The target is a DUF3885 domain-containing protein from Ornithinimicrobium humiphilum; the sequence used may be a single domain of it.

Target sequence: MTRSWDLHWPDSEPLGWVLRQNWPDRWVRFHSLPGSKRYADTEDERAEILRRHRTVLADLHGSDAADLLVISTQWGIPAPNHAPFDPDGAWPWRIVLNPLDREAGPIYCWVQSEVDEQALNAILLNAADDKGQFVIADKGLSWLYCPYDGGADVLVGGPEERDSLRDRYSDWLSALESGL

Starting minibinder, 64 residues: MRKIENAVKKVMKFLKNHGYSDGSSFSYEELIKIAKKYADKASNGEELFYLALKEVLKLIRKRR

Here is the predicted structure of the unmutated complex.
């Protein structure tokens, strides 16, 4: 796992905003609700958040949905003794030093596989509520899907693939020049 | 405003867990002011928490 990550995403922590800064030509952001609304207030809005995330994930992953990886991260001190989501189903992957601020403490990375549909939906809704940091990927780590409150960061193999994805889901893009 | 408030709650929890005392160093209003400074630069709540915390730790080093 470390080898594939360092091949595709060298010198990068598994945090969507770090990946956005390091790989702007491989990055696109989609909003999770109409009008750039950040948080759901109704069950219909929660369903729309899931629909948008699942639509883009299905496009990225293709037909073999059972083989997703979910990376979750925690940072700071004291060291966590379990994953932030599904503590029995995740394993420790790596501990990375926080190169931007050593006083913020290390970043603890957990991985889980064999995520079923219900678990994936729970992860997506927790991300939408700002209740955890997640990166969803294929086992080869060739693309990354980083859901959060208000949307998702998507990282792909190169600018042509990024542009194709951006054009396909242009209705979900930010109106801001920054893309945020 | 929920993004800003959530980030401040995370900063307060971090400071408590890392021995920066009972919160007498920074008021809730001071932390809100710091988080607001970065709100438009952060794409999500976790990024906002990081940016706000980075400034808080810098201020602690300076002893304000």
């Amino acid at each position: 796992m470390t080898r594939s990550w360092d091949l595709h995403w060298p010198d990068s922590e598994p945090l969507g905003w770090v990946l956005r800064q390091n790989w702007p030509d491989r990055w696109v952001r989609f909003h999770s609700l109409p009008g750039s609304k950040r948080y759901a207030d109704t069950e219909d809005e929660r369903a729309e958040i899931l629909r948008r995330h699942r639509t883009v994930l299905a496009d990225l992953h293709g037909s073999d949905a059972a083989d997703l990886l979910v990376i979750s991260t925690q940072w700071g001190i004291p060291a966590p003794n379990h994953a932030p989501f599904d503590p029995d189903g995740a394993w420790p992957w790596r501990i990375v030093l926080n190169p931007l601020d050593r006083e913020a403490g290390p970043i603890y990375c957990w991985v889980q596989s064999e995520v079923d549909e219900q678990a994936l939906n729970a992860i997506l809704l927790n991300a939408a509520d700002d209740k955890g940091q997640f990166v969803i990927a294929d086992k080869g780590l060739s693309w990354l899907y980083c859901p959060y409150d208000g949307g998702a960061d998507v990282l792909v193999g190169g600018p042509e693939e990024r542009d194709s994805l951006r054009d396909r889901y242009s209705d979900w893009l930010s109106a801001l020049e920054s893309g945020l | 405003m929920r993004k800003i408030e959530n980030a401040v709650k995370k900063v307060m929890k971090f400071l408590k867990n890392h021995g920066y005392s009972d919160g007498s160093s920074f008021s809730y209003e001071e932390l809100i002011k710091i988080a607001k400074k970065y709100a438009d630069k952060a794409s999500n709540g976790e990024e906002l928490f990081y940016l706000a915390l980075k400034e808080v730790l810098k201020l602690i080093r300076k002893r304000r």

The target site combines helical residues (Trp17, Arg20, Gln21, Glu103, Ala104), strand residues (Arg29, Trp75, Gln133, Tyr148) and loop residues (Arg38, Tyr39, Asp41, Ile77, Pro78, Leu100, Asp101, Asp130, Asp149, Leu180). The binder meets it with helix 1, helix 3 and the loop leading into helix 3. All structures and binding effects here are computed, and none is measured.

Each variant is built from and compared with the reference, the best design so far, initially the starting minibinder. Substitutions always refer to the binder.

The first variant, p.Lys3Ser in helix 1 with p.Glu47Asn in helix 3, is predicted to be strongly deleterious. In the reference, Lys3 lies against the like-charged target Arg38, while Glu47 rests on target Trp17 and forms a salt bridge with Arg20. The variant cannot be placed reliably on the target. Losing the bridge may matter, since asparagine is uncharged, but the two effects cannot be separated.

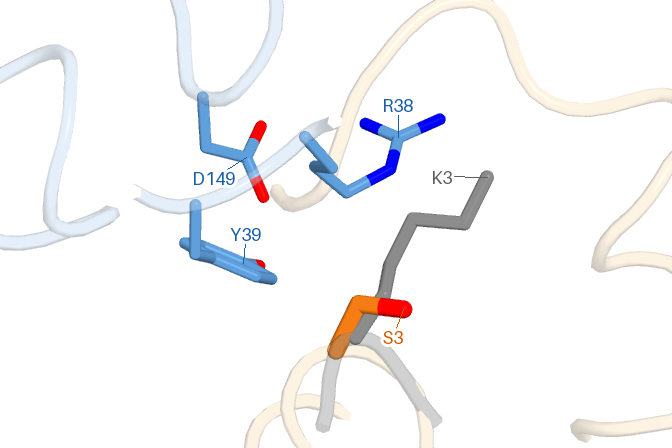
Binder p.Lys3Ser beside target Arg38, Tyr39 and Asp149, with the old side chain gray, the new one orange and target residues blue. Each close-up shows one of several predicted models, with close polar atoms joined by dashes; the text follows the consensus of the predictions, so the two can differ.

With p.Lys10Phe in helix 1 and p.Ser43Asn in the loop, predicted binding is much weaker, and no dependable arrangement emerges. Phenylalanine cannot reproduce the salt bridge from Lys10 to target Asp130. Ser43 hydrogen-bonds to target Arg38 through its backbone, which asparagine could also do, though the larger side chain may fit poorly.

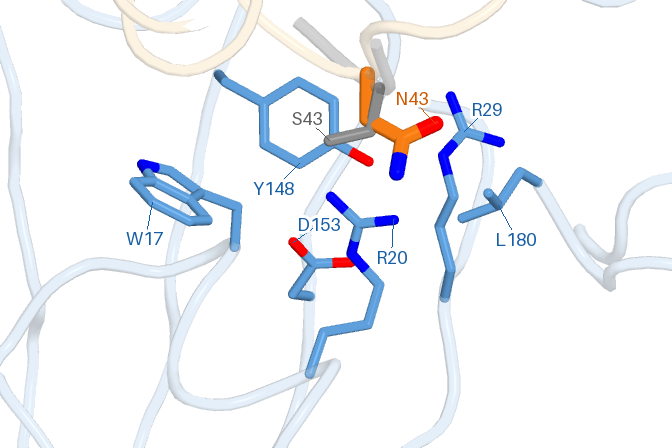
Binder p.Ser43Asn with target Trp17, Arg20, Arg29, Tyr148, Asp153 and Leu180.

Pairing p.Lys10Asn with p.Leu57Met in helix 3 is also predicted to be highly deleterious. The binder's position becomes uncertain, and Leu57's contact with target Glu103 cannot be assessed for methionine. Both an aromatic and a polar replacement for Lys10 have now accompanied large losses, suggesting that its charge matters opposite target Asp130.

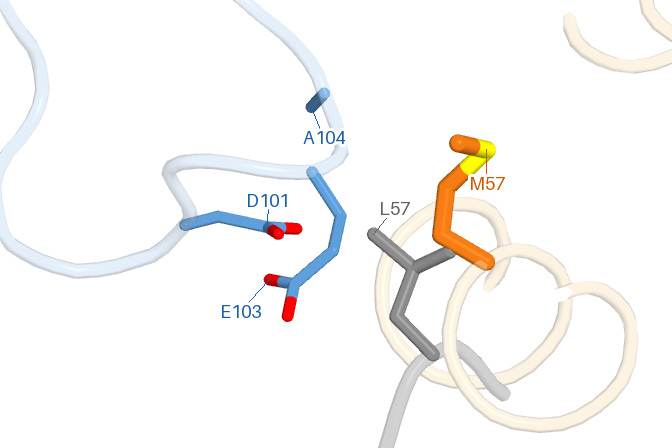
Binder p.Leu57Met near target Asp101, Glu103 and Ala104.

Predicted binding is far weaker for p.Phe14Met in helix 1 plus p.Glu47Leu. The variant gives up the ring that touches target Ala104 and the carboxylate that pairs with target Arg20. Leucine might still suit target Trp17, but without a trustworthy model of the complex this remains unknown.

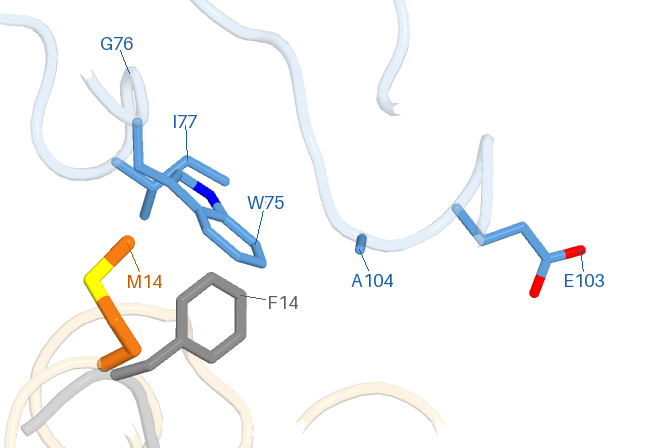
Binder p.Phe14Met among target Trp75, Gly76, Ile77, Glu103 and Ala104.

The combination of p.Asn44Ser in the loop and p.Tyr50Ala in helix 3 is predicted to be beneficial. Ser44 keeps the contact with target Tyr148. Ala50 still touches target Trp17 and Trp75, though not Leu100 in this model. Elsewhere, binder Ser43 gains target Tyr148, and Leu57 gains Asp101 and Ala104. Smaller side chains may let the binder settle more closely, although neither substitution is tested alone. Both enter the reference.

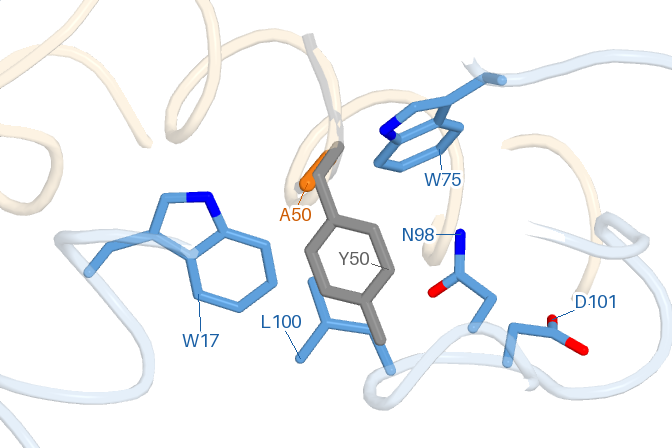
Binder p.Tyr50Ala with target Trp17, Trp75, Asn98, Leu100 and Asp101.

Next, p.Glu47Pro with p.Leu57Val makes predicted binding much weaker and leaves the placement unresolved. Proline removes the charge facing target Arg20, while the shorter valine may not reach target Asp101 and Ala104 as leucine does. Three different replacements of Glu47 now coincide with large losses, which points to its salt bridge without isolating it.

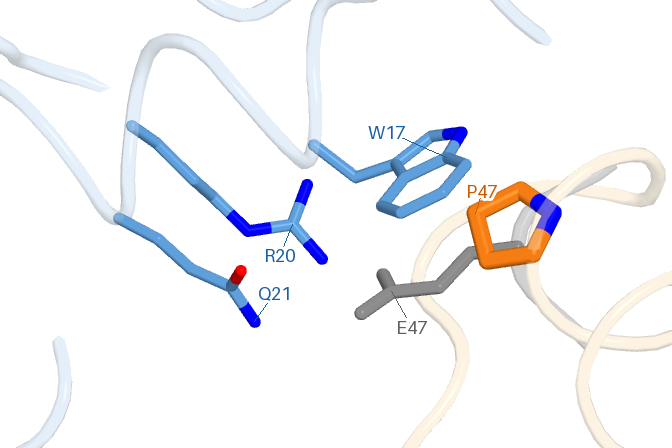
Binder p.Glu47Pro beside target Trp17, Arg20 and Gln21.

For p.Ser43Ala with p.Gly45Thr, at the start of helix 3, predicted binding is stronger. Ala43 retains the backbone hydrogen bond to target Arg38 and the contact with Tyr148, so neither needs the serine hydroxyl. Gly45 offers only a backbone hydrogen bond to target Asp149. Threonine keeps it, adds hydrogen bonds to Asp149 and Tyr39, and touches Asp130. A small hydroxyl-bearing side chain plausibly suits this acidic patch, though Ala43 may contribute too. This variant becomes the reference.

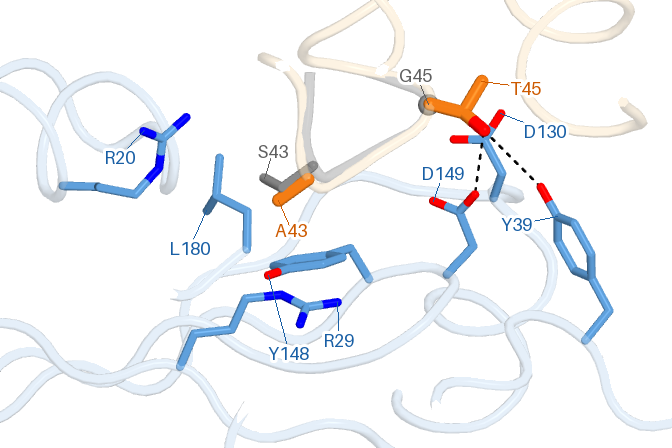
Binder p.Ser43Ala and p.Gly45Thr with target Arg20, Arg29, Tyr39, Asp130, Tyr148, Asp149 and Leu180.

Introducing p.Ser44Phe with p.Arg61Asp in helix 3 is predicted to be severely deleterious, with no convincing bound structure. Arg61 forms salt bridges with target Asp101 and Glu103, so aspartate would replace attraction with repulsion. Phenylalanine may also be too bulky where Ser44 meets target Tyr148.

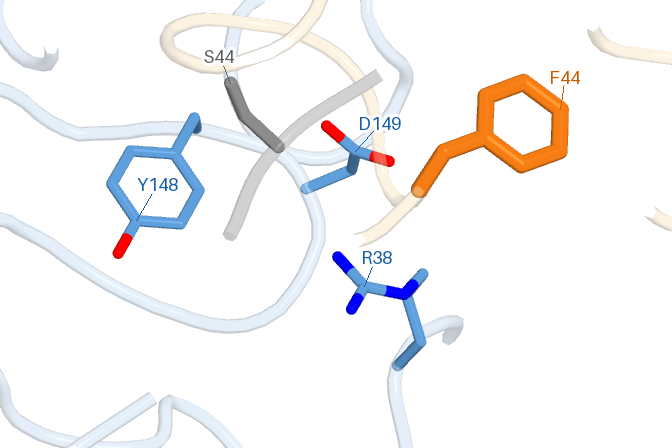
Binder p.Ser44Phe, laid onto the earlier design's pose, near target Arg38, Tyr148 and Asp149.

The helix 3 pair p.Leu51Gln and p.Leu57Tyr is predicted to be neutral. Position 51 only grazes target Leu100, with glutamine also brushing Gln21. Tyr57 touches target Asp101, Glu103 and Ala104, just as leucine does. Leucine is thus apparently not essential, and the earlier losses involving position 57 may owe more to the accompanying substitutions. The reference stays.

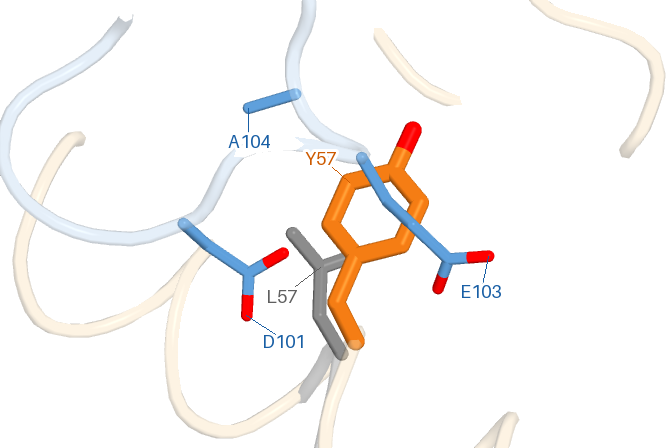
Binder p.Leu57Tyr against target Asp101, Glu103 and Ala104.

Predicted binding is essentially unchanged by p.Asn6Gln in helix 1 with p.Leu53Phe in helix 3. Position 6 makes only glancing contact, with target Tyr39 before and also Asp129 and Asp130 afterward. Phe53 exchanges leucine's contacts with target Trp75 and Leu100 for Ala104. Binder His18 gains contact and a hydrogen bond with target Ala104, while Phe14 loses Ala104 and Lys54 loses Leu100. Gains and losses seem to cancel, and neither substitution is kept.

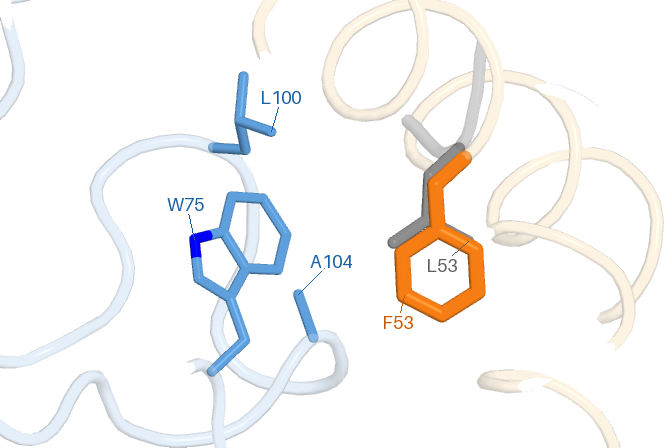
Binder p.Leu53Phe with target Trp75, Leu100 and Ala104.

Together, p.Phe14Ile and p.Ala50Ile are predicted to be deleterious. Ile14 keeps target Trp75 but loses Ala104, which binder His18 picks up. Ile50 touches target Trp17, Trp75 and Leu100, as Ala50 does in the current reference, so its bulk brings no new partner. Farther along, binder Leu57 loses target Glu103 and Ala104, and Arg61 no longer lies against Glu103. A larger residue at 50 may hold helix 3 away, consistent with the earlier gain on removing tyrosine, but losing the ring at 14 could also be responsible.

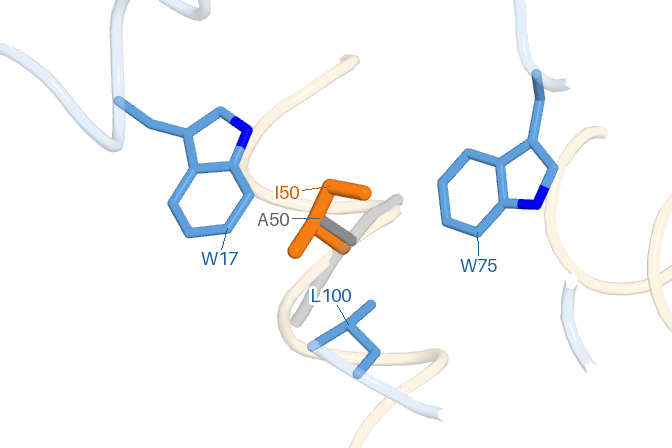
Binder p.Ala50Ile facing target Trp17, Trp75 and Leu100.

Two helix 1 substitutions, p.Lys3Phe and p.His18Met, give stronger predicted binding. Phe3 preserves the contact with target Arg38 without lysine's like charge, and aromatic rings generally sit well against arginine. Met18 keeps the hydrophobic target Ile77 and extends to Glu103. Binder Asn6 also gains a hydrogen bond to target Tyr39, Lys10 comes against Asp130, and Phe14 reaches Ile77. Helix 1 appears better seated along its length, and both substitutions join the reference.

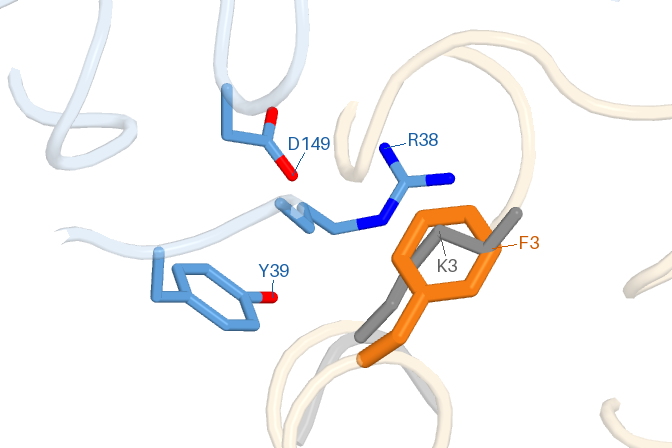
Binder p.Lys3Phe beside target Arg38, Tyr39 and Asp149.

The charge reversals p.Asp22Lys, in the loop after helix 1, and p.Lys33Glu, in helix 2, are predicted to be neutral. Neither position has a persistent target contact before or after, which probably explains the tolerance. They are not carried forward.

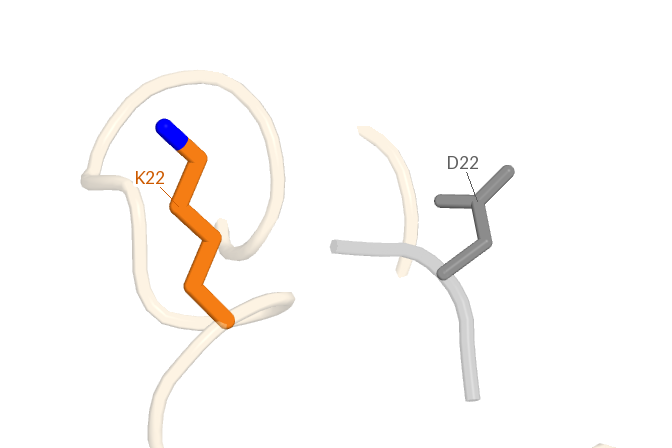
Binder p.Asp22Lys, with the old binder laid onto the new pose and no target residue close enough to draw.

With p.Asn17Ala in helix 1 and p.Glu30Gln in helix 2, predicted binding stays about level. Ala17 retains target Ile77 but loses Pro78, and binder Leu57 loses target Ala104. Position 30 stays clear of the target. The lost contacts seem to matter little, and the reference is unchanged.

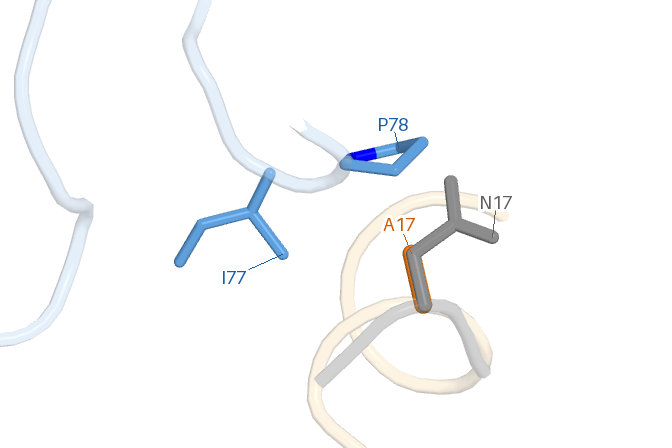
Binder p.Asn17Ala next to target Ile77 and Pro78.

Predicted binding is weaker when p.Phe3Tyr accompanies p.Thr45His. Tyr3 still lies against target Arg38. His45 keeps the backbone hydrogen bond to target Asp149, but its side chain bonds to Asp130 instead of Asp149. Binder Asn6 also switches from target Tyr39 to Asp130, and Lys10 loses its contact and salt bridge with Asp130. Histidine may be displacing Lys10, although an effect of tyrosine cannot be excluded.

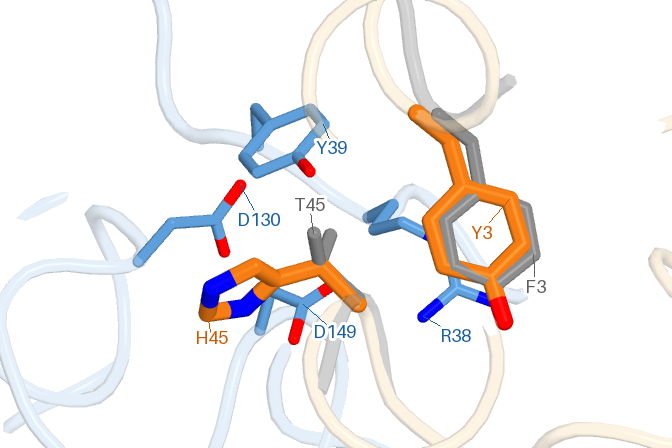
Binder p.Thr45His and p.Phe3Tyr with target Arg38, Tyr39, Asp130 and Asp149.

The variant carrying p.Phe3Glu and p.Phe49Ile in helix 3 is predicted to be deleterious. Glu3 adds a salt bridge to target Arg38, but Ile49 loses the ring's contact with target Trp75. Helix 1 gains hydrogen bonds from Lys10 and Asn17 to the backbones of target Asp130 and Ile77, respectively, and Met18 reaches Ala104. However, binder Arg2 loses its bridge to target Asp41, Asn6 its bond to Tyr39, and Lys10 its close packing with Asp130. The new bonds apparently do not offset these losses.

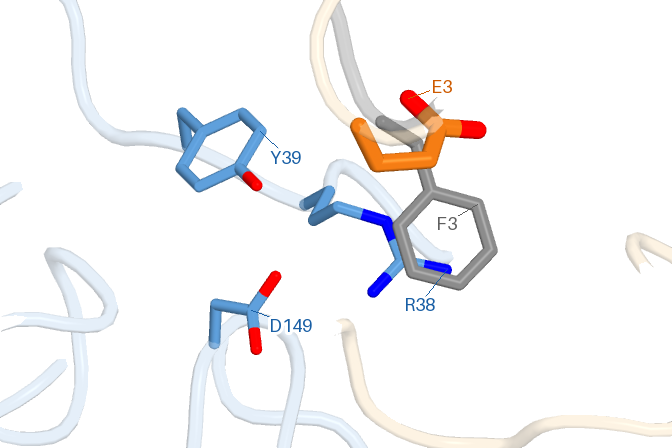
Binder p.Phe3Glu near target Arg38, Tyr39 and Asp149.

The best design overall carries p.Lys3Phe, p.His18Met, p.Ser43Ala, p.Asn44Ser, p.Gly45Thr and p.Tyr50Ala. Its predicted binding is much stronger than that of the starting minibinder, and its interface is modelled with confidence.

Final sequence: MRFIENAVKKVMKFLKNMGYSDGSSFSYEELIKIAKKYADKAASTEELFALALKEVLKLIRKRR

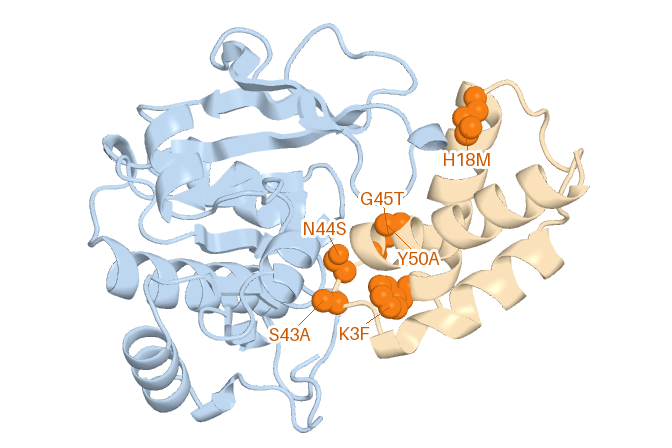
The whole final complex, with the target pale blue, the binder pale orange and side chains that differ from the start as orange spheres.

Because every substitution comes with a partner, preferences at single positions remain inferences. The predictions favor complementary charges around the site: binder Glu47 opposite target Arg20, Lys10 opposite Asp130, Arg61 opposite Asp101 and Glu103, and Arg2 opposite Asp41. They favor aromatic rings at binder positions 14 and 49 against target Trp75, phenylalanine at 3 against Arg38, and methionine at 18 against Ile77. Leucine or tyrosine serves at 57.

Around the start of helix 3, the predictions favor small side chains: binder Ala43 and Ser44 by target Tyr148, Thr45 hydrogen-bonding to Asp149, and Ala50 against Trp17 and Trp75. They argue against adding bulk at these positions, removing or reversing the paired charges, and trading away the rings beside Trp75.